Refining a minibinder against a CENP-V/GFA domain

A tryptophan on one of the target's strands stands out at this site, its broad indole ring surrounded by two helices and the tail of the starting binder. The target is a CENP-V/GFA domain-containing protein from Alphaproteobacteria, and the binder has 75 residues.

Target sequence: MSVEGGCECGALRYRVTGEPHDTGYCHCRICQRTSGAPLQAFARVRADQLAYVRGAPAVYHSSEWGQREFCPHCGSQLLYRSREAPHDIAFNTPTLDDPGLFPPRQHVWYGSHLAWFEVRDDLPRS

Starting binder: GEESEAEIEELAKEFMQMIQEVADAKLDENNERFTKKDFEEVYQQLAAENPDASEETLETVKKRVLEFAVRSPFQ

Here is the predicted structure of the unmutated complex.
């Protein structure tokens, strides 16, 4: 099974095959600043499960190990990769054509959550 | 054992909170990113604050938290 997603303007598209091995919400400050949102919803797959099928991303090297990939035309944030874990990719699930496919199962880096924004659920927070 | 895993999880949560505080402060105060050197320094602080934790437990915590930090969209 494969599913697709991409940026808002259509210039950058990806395809995911199979199932993610993890999903969540990230509340970290870098996620907040790069998106302009209180969190980013993500799924993680092996690197061989995801490929760009249209366009090429712009890349922001956010740390010694992390990089964030986004559409250079419209700014949509699509992927996170780590040079320390090259076999693993995170992608922003709301950028899927069907954004409800892989609901989050946890909150990560929750200590940075914004006090005015609460998600009502019983999912684990770390 | 199960008690050992509970201790690892509690220390991992403490460590992640300490990392988050350092990372947020560096970003918010200096517009600087959290580094591997910072990770090591926070780990040494965790160990100092938990003198009763075994070296094996602390090393397990360090490895688990490092993998989590580099694999998540934290940075």
């Amino acid at each position: 099974m494969s599913v697709e997603g991409g940026c808002e303007c259509g210039a950058l598209r990806y395809r995911v095959t199979g199932e993610p091995h993890d999903t969540g919400y990230c509340h970290c400050r870098i996620c907040q600043r790069t998106s302009g949102a209180p969190l980013q919803a993500f799924a993680r797959v092996r690197a061989d499960q995801l490929a760009y099928v249209r366009g090429a991303p712009a890349v922001y090297h956010s740390s010694e190990w992390g990089q964030r990939e986004f559409c250079p035309h419209c700014g949509s944030q699509l992927l996170y990769r780590s040079r320390e874990a090259p076999h693993d990719i995170a992608f922003n699930t709301p950028t899927l054509d069907d954004p409800g496919l892989f609901p989050p199962r946890q909150h990560v880096w929750y200590g940075s959550h914004l006090a005015w924004f609460e998600v009502r659920d019983d999912l684990p927070r770390s | 054992g199960e008690e050992s895993e509970a201790e690892i999880e509690e220390l991992a949560k403490e460590f992640m909170q300490m990392i988050q505080e350092v990372a947020d402060a560096k970003l918010d105060e200096n517009n600087e990113r959290f580094t591997k050197k910072d990770f090591e320094e926070v780990y040494q602080q965790l160990a100092a604050e938990n003198p009763d934790a075994s070296e094996e437990t602390l090393e397990t915590v360090k490895k688990r938290v490092l993998e989590f930090a580099v694999r998540s969209p934290f940075q």

All structures and binding effects here are computed predictions, with none measured in a laboratory. Each trial mutates the best binder so far, called the incumbent, and is judged against it.

Trial 1. The mutation p.Arg71Thr replaces a helix 3 arginine that forms a salt bridge with target Asp88 but lies near target Arg44. It makes the modelled binder stickier and is kept. Threonine packs against both residues and hydrogen-bonds to Arg44, so relief from charge repulsion probably outweighs the lost bridge.

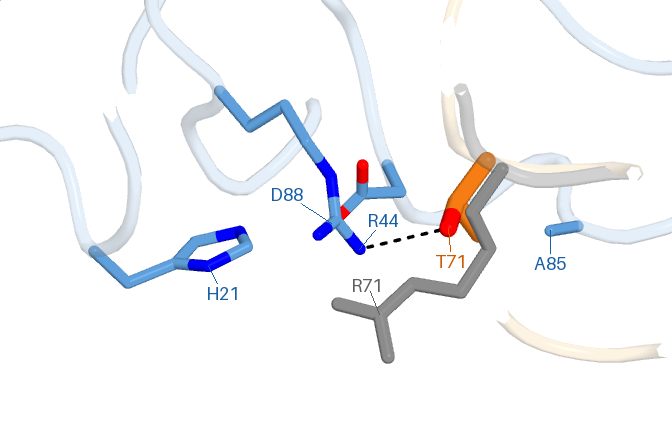
The p.Arg71Thr site, with the old side chain gray, the new one orange, and target residues including Arg44 and Asp88 blue. Dashes in these pictures mark polar contacts in a single prediction; only those that persist from model to model count as bonds in the text.

Trial 2. Here p.Gln20Trp, p.Asp24Pro and p.Gln75Asn come together. In helix 1, Gln20 touches target Trp109, Gly111 and Ser112, and Asp24 hydrogen-bonds to Ser112; terminal Gln75 meets target Ser62, Ser63 and Trp65. The set seems to hurt predicted binding badly and is dropped. The binder cannot be placed reliably. Proline may disrupt the helix and tryptophan may crowd the interface, but neither effect is isolated.

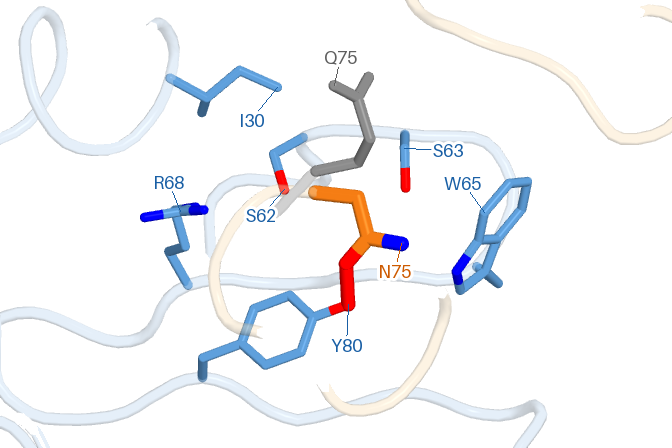
The p.Gln75Asn site with target Ser62, Ser63 and Trp65.

Trial 3. The loop mutation p.Thr35Ile alters a residue resting on target Glu64. The prediction is a regression from the incumbent. Isoleucine still touches Glu64, and binder Lys36 now packs there too, so the contacts do not explain the loss.

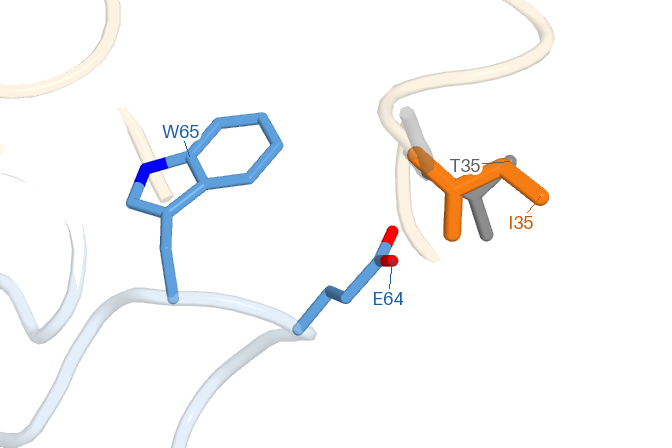
The p.Thr35Ile site with target Glu64 and Trp65.

Trial 4. In the tail, p.Ser72Thr adds a methyl group to a residue that hydrogen-bonds to target Trp109 and, through its backbone, Tyr80. The computed verdict is beneficial, and the mutation is carried forward. Threonine preserves the Trp109 bond and reaches target Val108, suggesting that the methyl supplies useful packing.

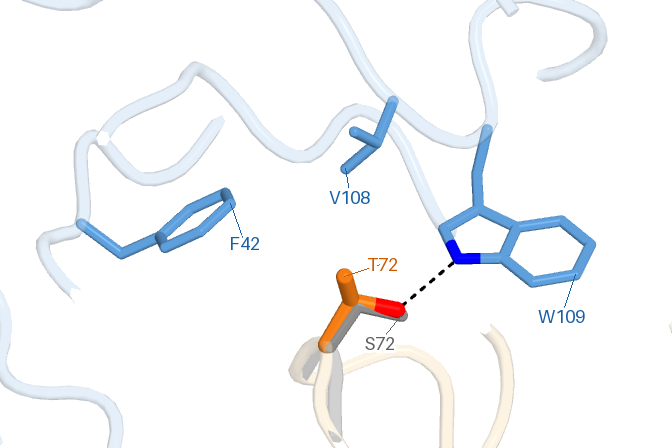
The p.Ser72Thr site with target Phe42, Val108 and Trp109.

Trial 5. In helix 3, p.Phe68Met removes a ring lying against target Val108 and Trp109. The modelled binder becomes less sticky, so phenylalanine stays. Methionine reaches only Trp109; a flexible chain probably covers this nonpolar patch less well than a flat ring.

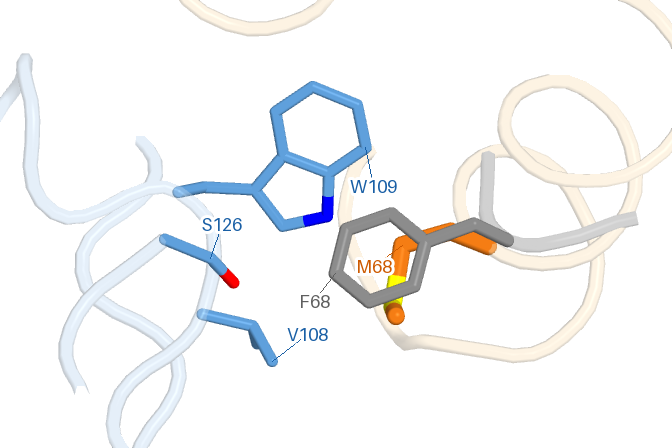
The p.Phe68Met site with target Val108 and Trp109.

Trial 6. The mutation p.Pro73Val changes a tail residue nestled among target Cys26, Cys31, Phe42 and Tyr80, its backbone hydrogen-bonded to Arg68. It appears to damage predicted binding severely. Valine sits against target Val108 and Trp109 instead, while binder Phe74 moves onto the cysteines and binder Phe68 and Ala69 lose Trp109. Proline's rigid ring likely holds the tail in register.

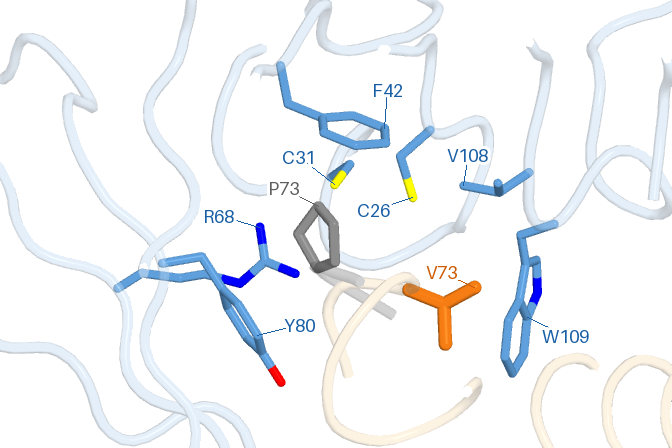
The p.Pro73Val site with target Cys26, Cys31, Phe42, Tyr80, Val108 and Trp109.

Trial 7. Next is p.Arg33Met. This binder loop arginine touches target Ile30 and hydrogen-bonds to Tyr60 and the Ser62 backbone, although it lies near the target's own Arg33. The computed result is a step back from the incumbent. Methionine rests on target Ser62 and Ser63 without those bonds, which apparently matter more than the repulsion it removes.

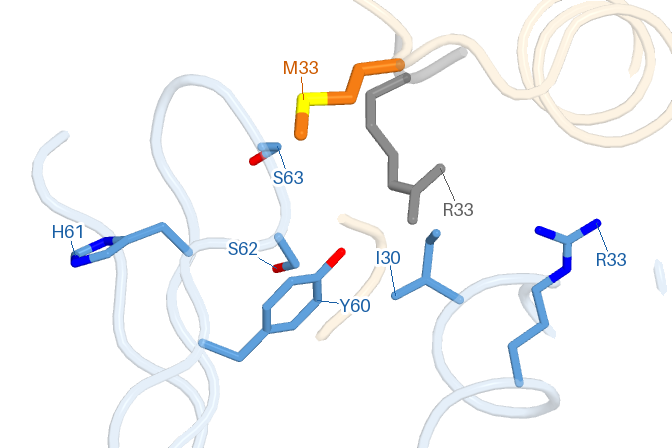
The p.Arg33Met site with target Ile30, Arg33, Tyr60, Ser62 and Ser63.

Trial 8. In helix 1, p.Met16Phe replaces a side chain packed against target Trp109 and Ser126. The predicted verdict is detrimental. Phenylalanine only grazes Trp109, perhaps because its rigid ring cannot follow the surface as methionine does.

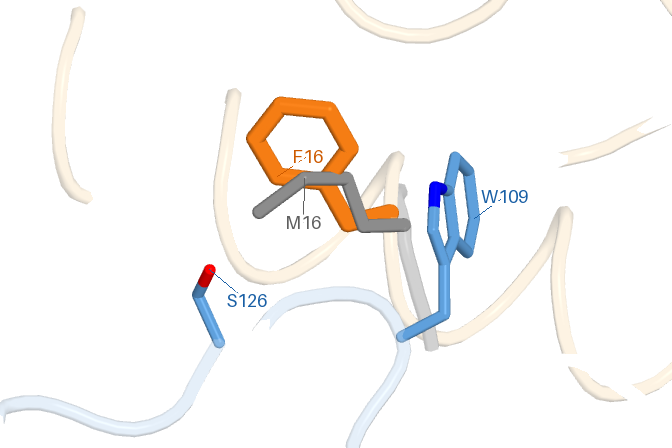
The p.Met16Phe site with target Trp109 and Ser126.

Trial 9. With p.Arg33Lys, the loop residue contacting target Ile30, Tyr60 and Ser62 keeps its positive charge. The modelled binder is about as sticky as before, and the incumbent stands. Lysine retains the packing and hydrogen bonds, which plausibly explains why it substitutes better than methionine.

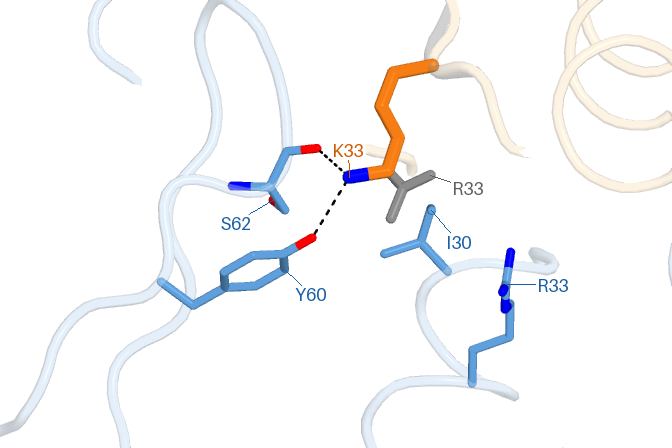
The p.Arg33Lys site with target Ile30, Arg33, Tyr60 and Ser62.

Trial 10. The mutation p.Leu27Lys puts a charge where helix 1 leans on target Arg29 and Arg33. It seems to hurt predicted binding. Lysine loses Arg29 and brings like charge close to target Arg33, which also loses its hydrogen bond to binder Asn31. Leucine probably suits this spot because it packs against arginines without repelling them.

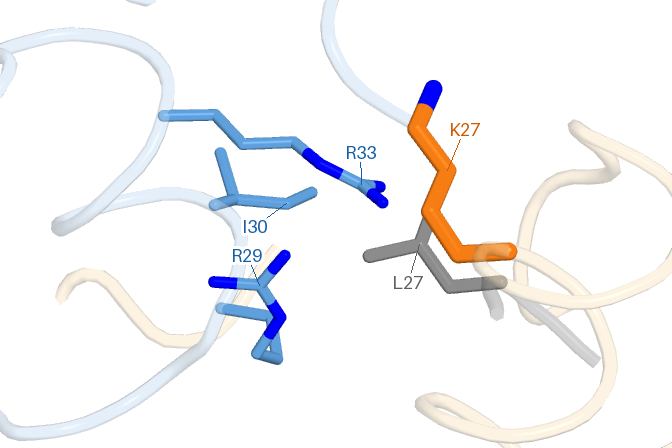
The p.Leu27Lys site with target Arg29, Ile30 and Arg33.

Trial 11. In helix 1, p.Gln20Asn shortens an amide side chain that touches target Trp109, Gly111 and Ser112 and bonds to the Gly111 backbone. The prediction is an improvement on the incumbent, and the mutation is kept. Asparagine holds the Gly111 bond and adds one to Ser112. Glutamine makes that bond in some earlier models, so the shorter chain may simply make it more readily.

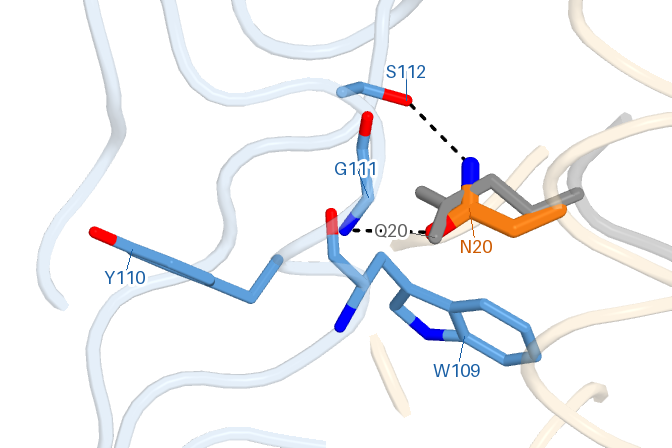
The p.Gln20Asn site with target Trp109, Gly111 and Ser112.

Trial 12. The loop mutation p.Phe34Leu shrinks a residue that only brushes target Trp65. The computed verdict is inconsequential, and phenylalanine stays. Leucine makes equally faint contact, suggesting that neither contributes much to the interface.

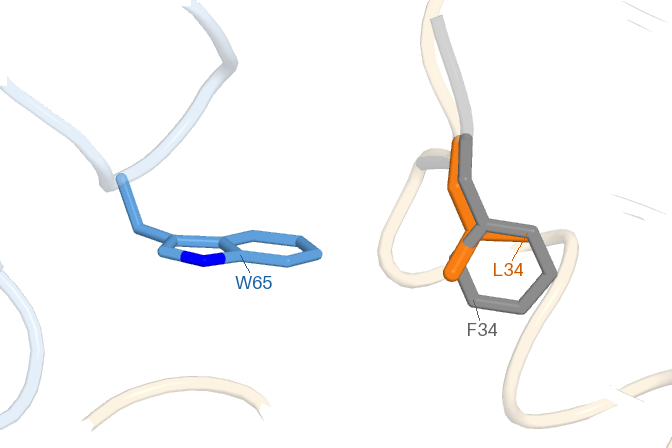
The p.Phe34Leu site with target Trp65.

Trial 13. With p.Pro73Asn, a polar residue replaces the proline seated against target Cys26, Cys31, Phe42 and Tyr80. The binder is predicted to be less sticky. Asparagine stays in place but misses Phe42, and binder Thr72 loses a backbone bond to target Tyr80. As with valine, proline's shape and backbone constraint seem hard to replace.

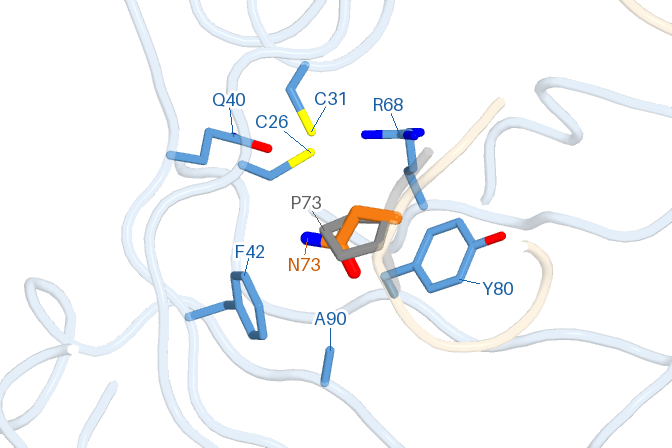
The p.Pro73Asn site with target Cys26, Cys31, Phe42 and Tyr80.

Trial 14. This trial combines p.Lys13Gln, p.Arg33Lys and p.Leu66Trp. Lys13 in helix 1 and Leu66 in helix 3 lack persistent target contacts, while binder Arg33 meets target Ile30, Tyr60 and Ser62. The set seems to help predicted binding and becomes the incumbent. Gln13 skims target Arg125 and Ser126, Lys33 preserves the loop's bonds, and Trp66 packs against target Trp65 and Glu84. The added aromatic surface is a plausible contributor, since p.Arg33Lys alone is neutral, but no trial isolates it.

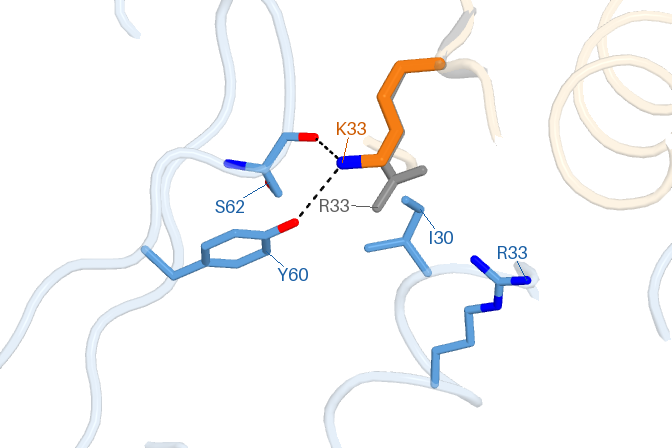
The p.Arg33Lys site with target Ile30, Arg33, Tyr60 and Ser62.

Trial 15. In helix 3, p.Glu67Tyr changes a residue with no lasting hold on the target. The prediction shows essentially no change from the incumbent, which stays. Tyrosine hydrogen-bonds to target His87 and Asp88, but binder Thr71 loses some contact with target Arg44, and binder Thr72 trades target Val108 for Phe42. The gains and losses may cancel.

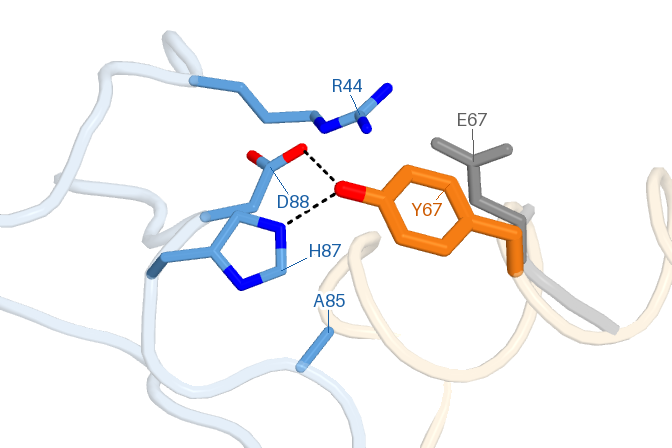
The p.Glu67Tyr site with target Arg44, His87 and Asp88.

Trial 16. Here p.Phe34Ile, p.Thr71Asn and p.Gln75Leu arrive together. Binder Phe34 grazes target Trp65, Thr71 engages target Arg44 and Asp88, and Gln75 meets target Ser62, Ser63 and Trp65. The computed verdict is strongly detrimental. Ile34 packs against Trp65 and Leu75 gains target Ile30, but Leu75 loses the Ser63 bond, and Asn71 gives up Asp88 and the side-chain bond to Arg44. Lost polar contacts may outweigh the new packing, though no single mutation can be blamed.

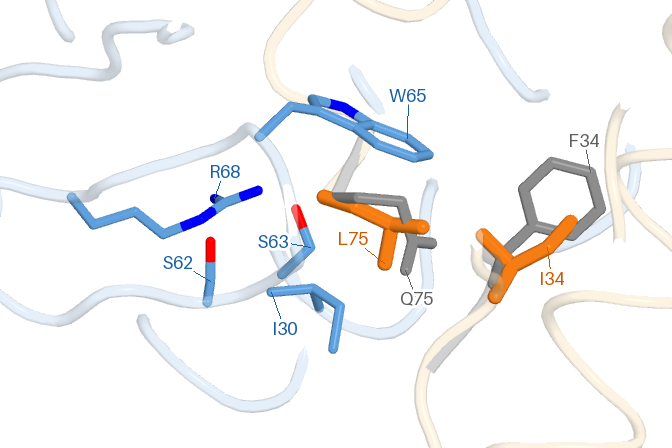
The p.Gln75Leu and p.Phe34Ile sites with target Ile30, Ser62, Ser63 and Trp65.

Trial 17. The mutation p.Thr72Asp charges a tail position that touches target Val108 and hydrogen-bonds to Tyr80 and Trp109. It leaves the modelled binder less sticky. Aspartate gains a salt bridge with target Arg44, but the backbone bond to Tyr80 disappears, and binder Phe68 lifts off Val108 and Trp109. The bridge apparently does not repay that disturbance.

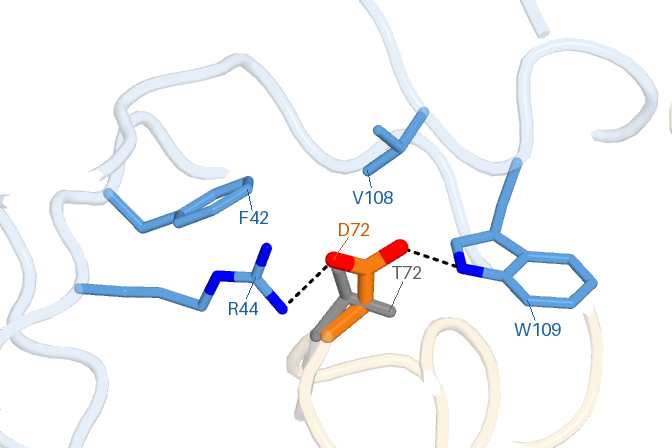
The p.Thr72Asp site with target Arg44, Val108 and Trp109.

The best design is the incumbent from trial 14, predicted to bind far better than the start, with a confidently modelled interface. It carries p.Lys13Gln, p.Gln20Asn, p.Arg33Lys, p.Leu66Trp, p.Arg71Thr and p.Ser72Thr.

Final binder: GEESEAEIEELAQEFMQMINEVADAKLDENNEKFTKKDFEEVYQQLAAENPDASEETLETVKKRVWEFAVTTPFQ

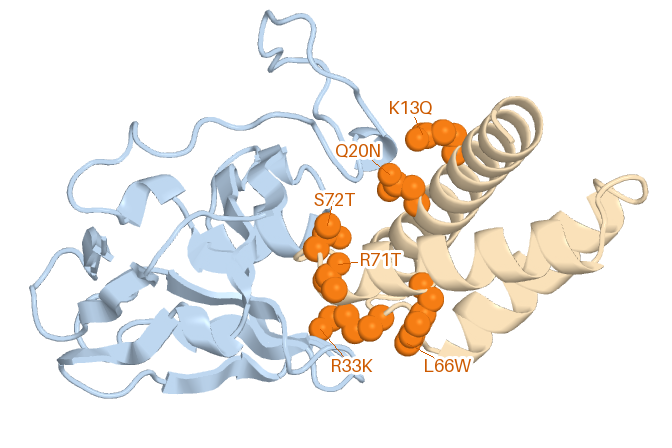
The final complex, with the target pale blue, the binder pale orange, and side chains that differ from the start as orange spheres.

The predictions favor a binder that surrounds target Trp109 with well-fitted nonpolar groups, including flexible Met16 and aromatic Phe68, and seats Pro73 against target Cys26, Cys31, Phe42 and Tyr80. They prefer compact, neutral hydrogen-bonding residues nearby: Asn20 at target Gly111 and Ser112, Thr71 at target Arg44, and Thr72 at target Trp109. Binder position 33 suits a long donor, lysine or arginine, that reaches target Tyr60 and Ser62, while Trp66 may add useful packing on target Trp65.

They disfavor positive charge at binder positions 27 and 71, which face target arginines, and the replacement of Pro73. A new hydrogen bond or salt bridge brings no predicted benefit at positions 67 and 72, where it comes at the expense of neighboring contacts.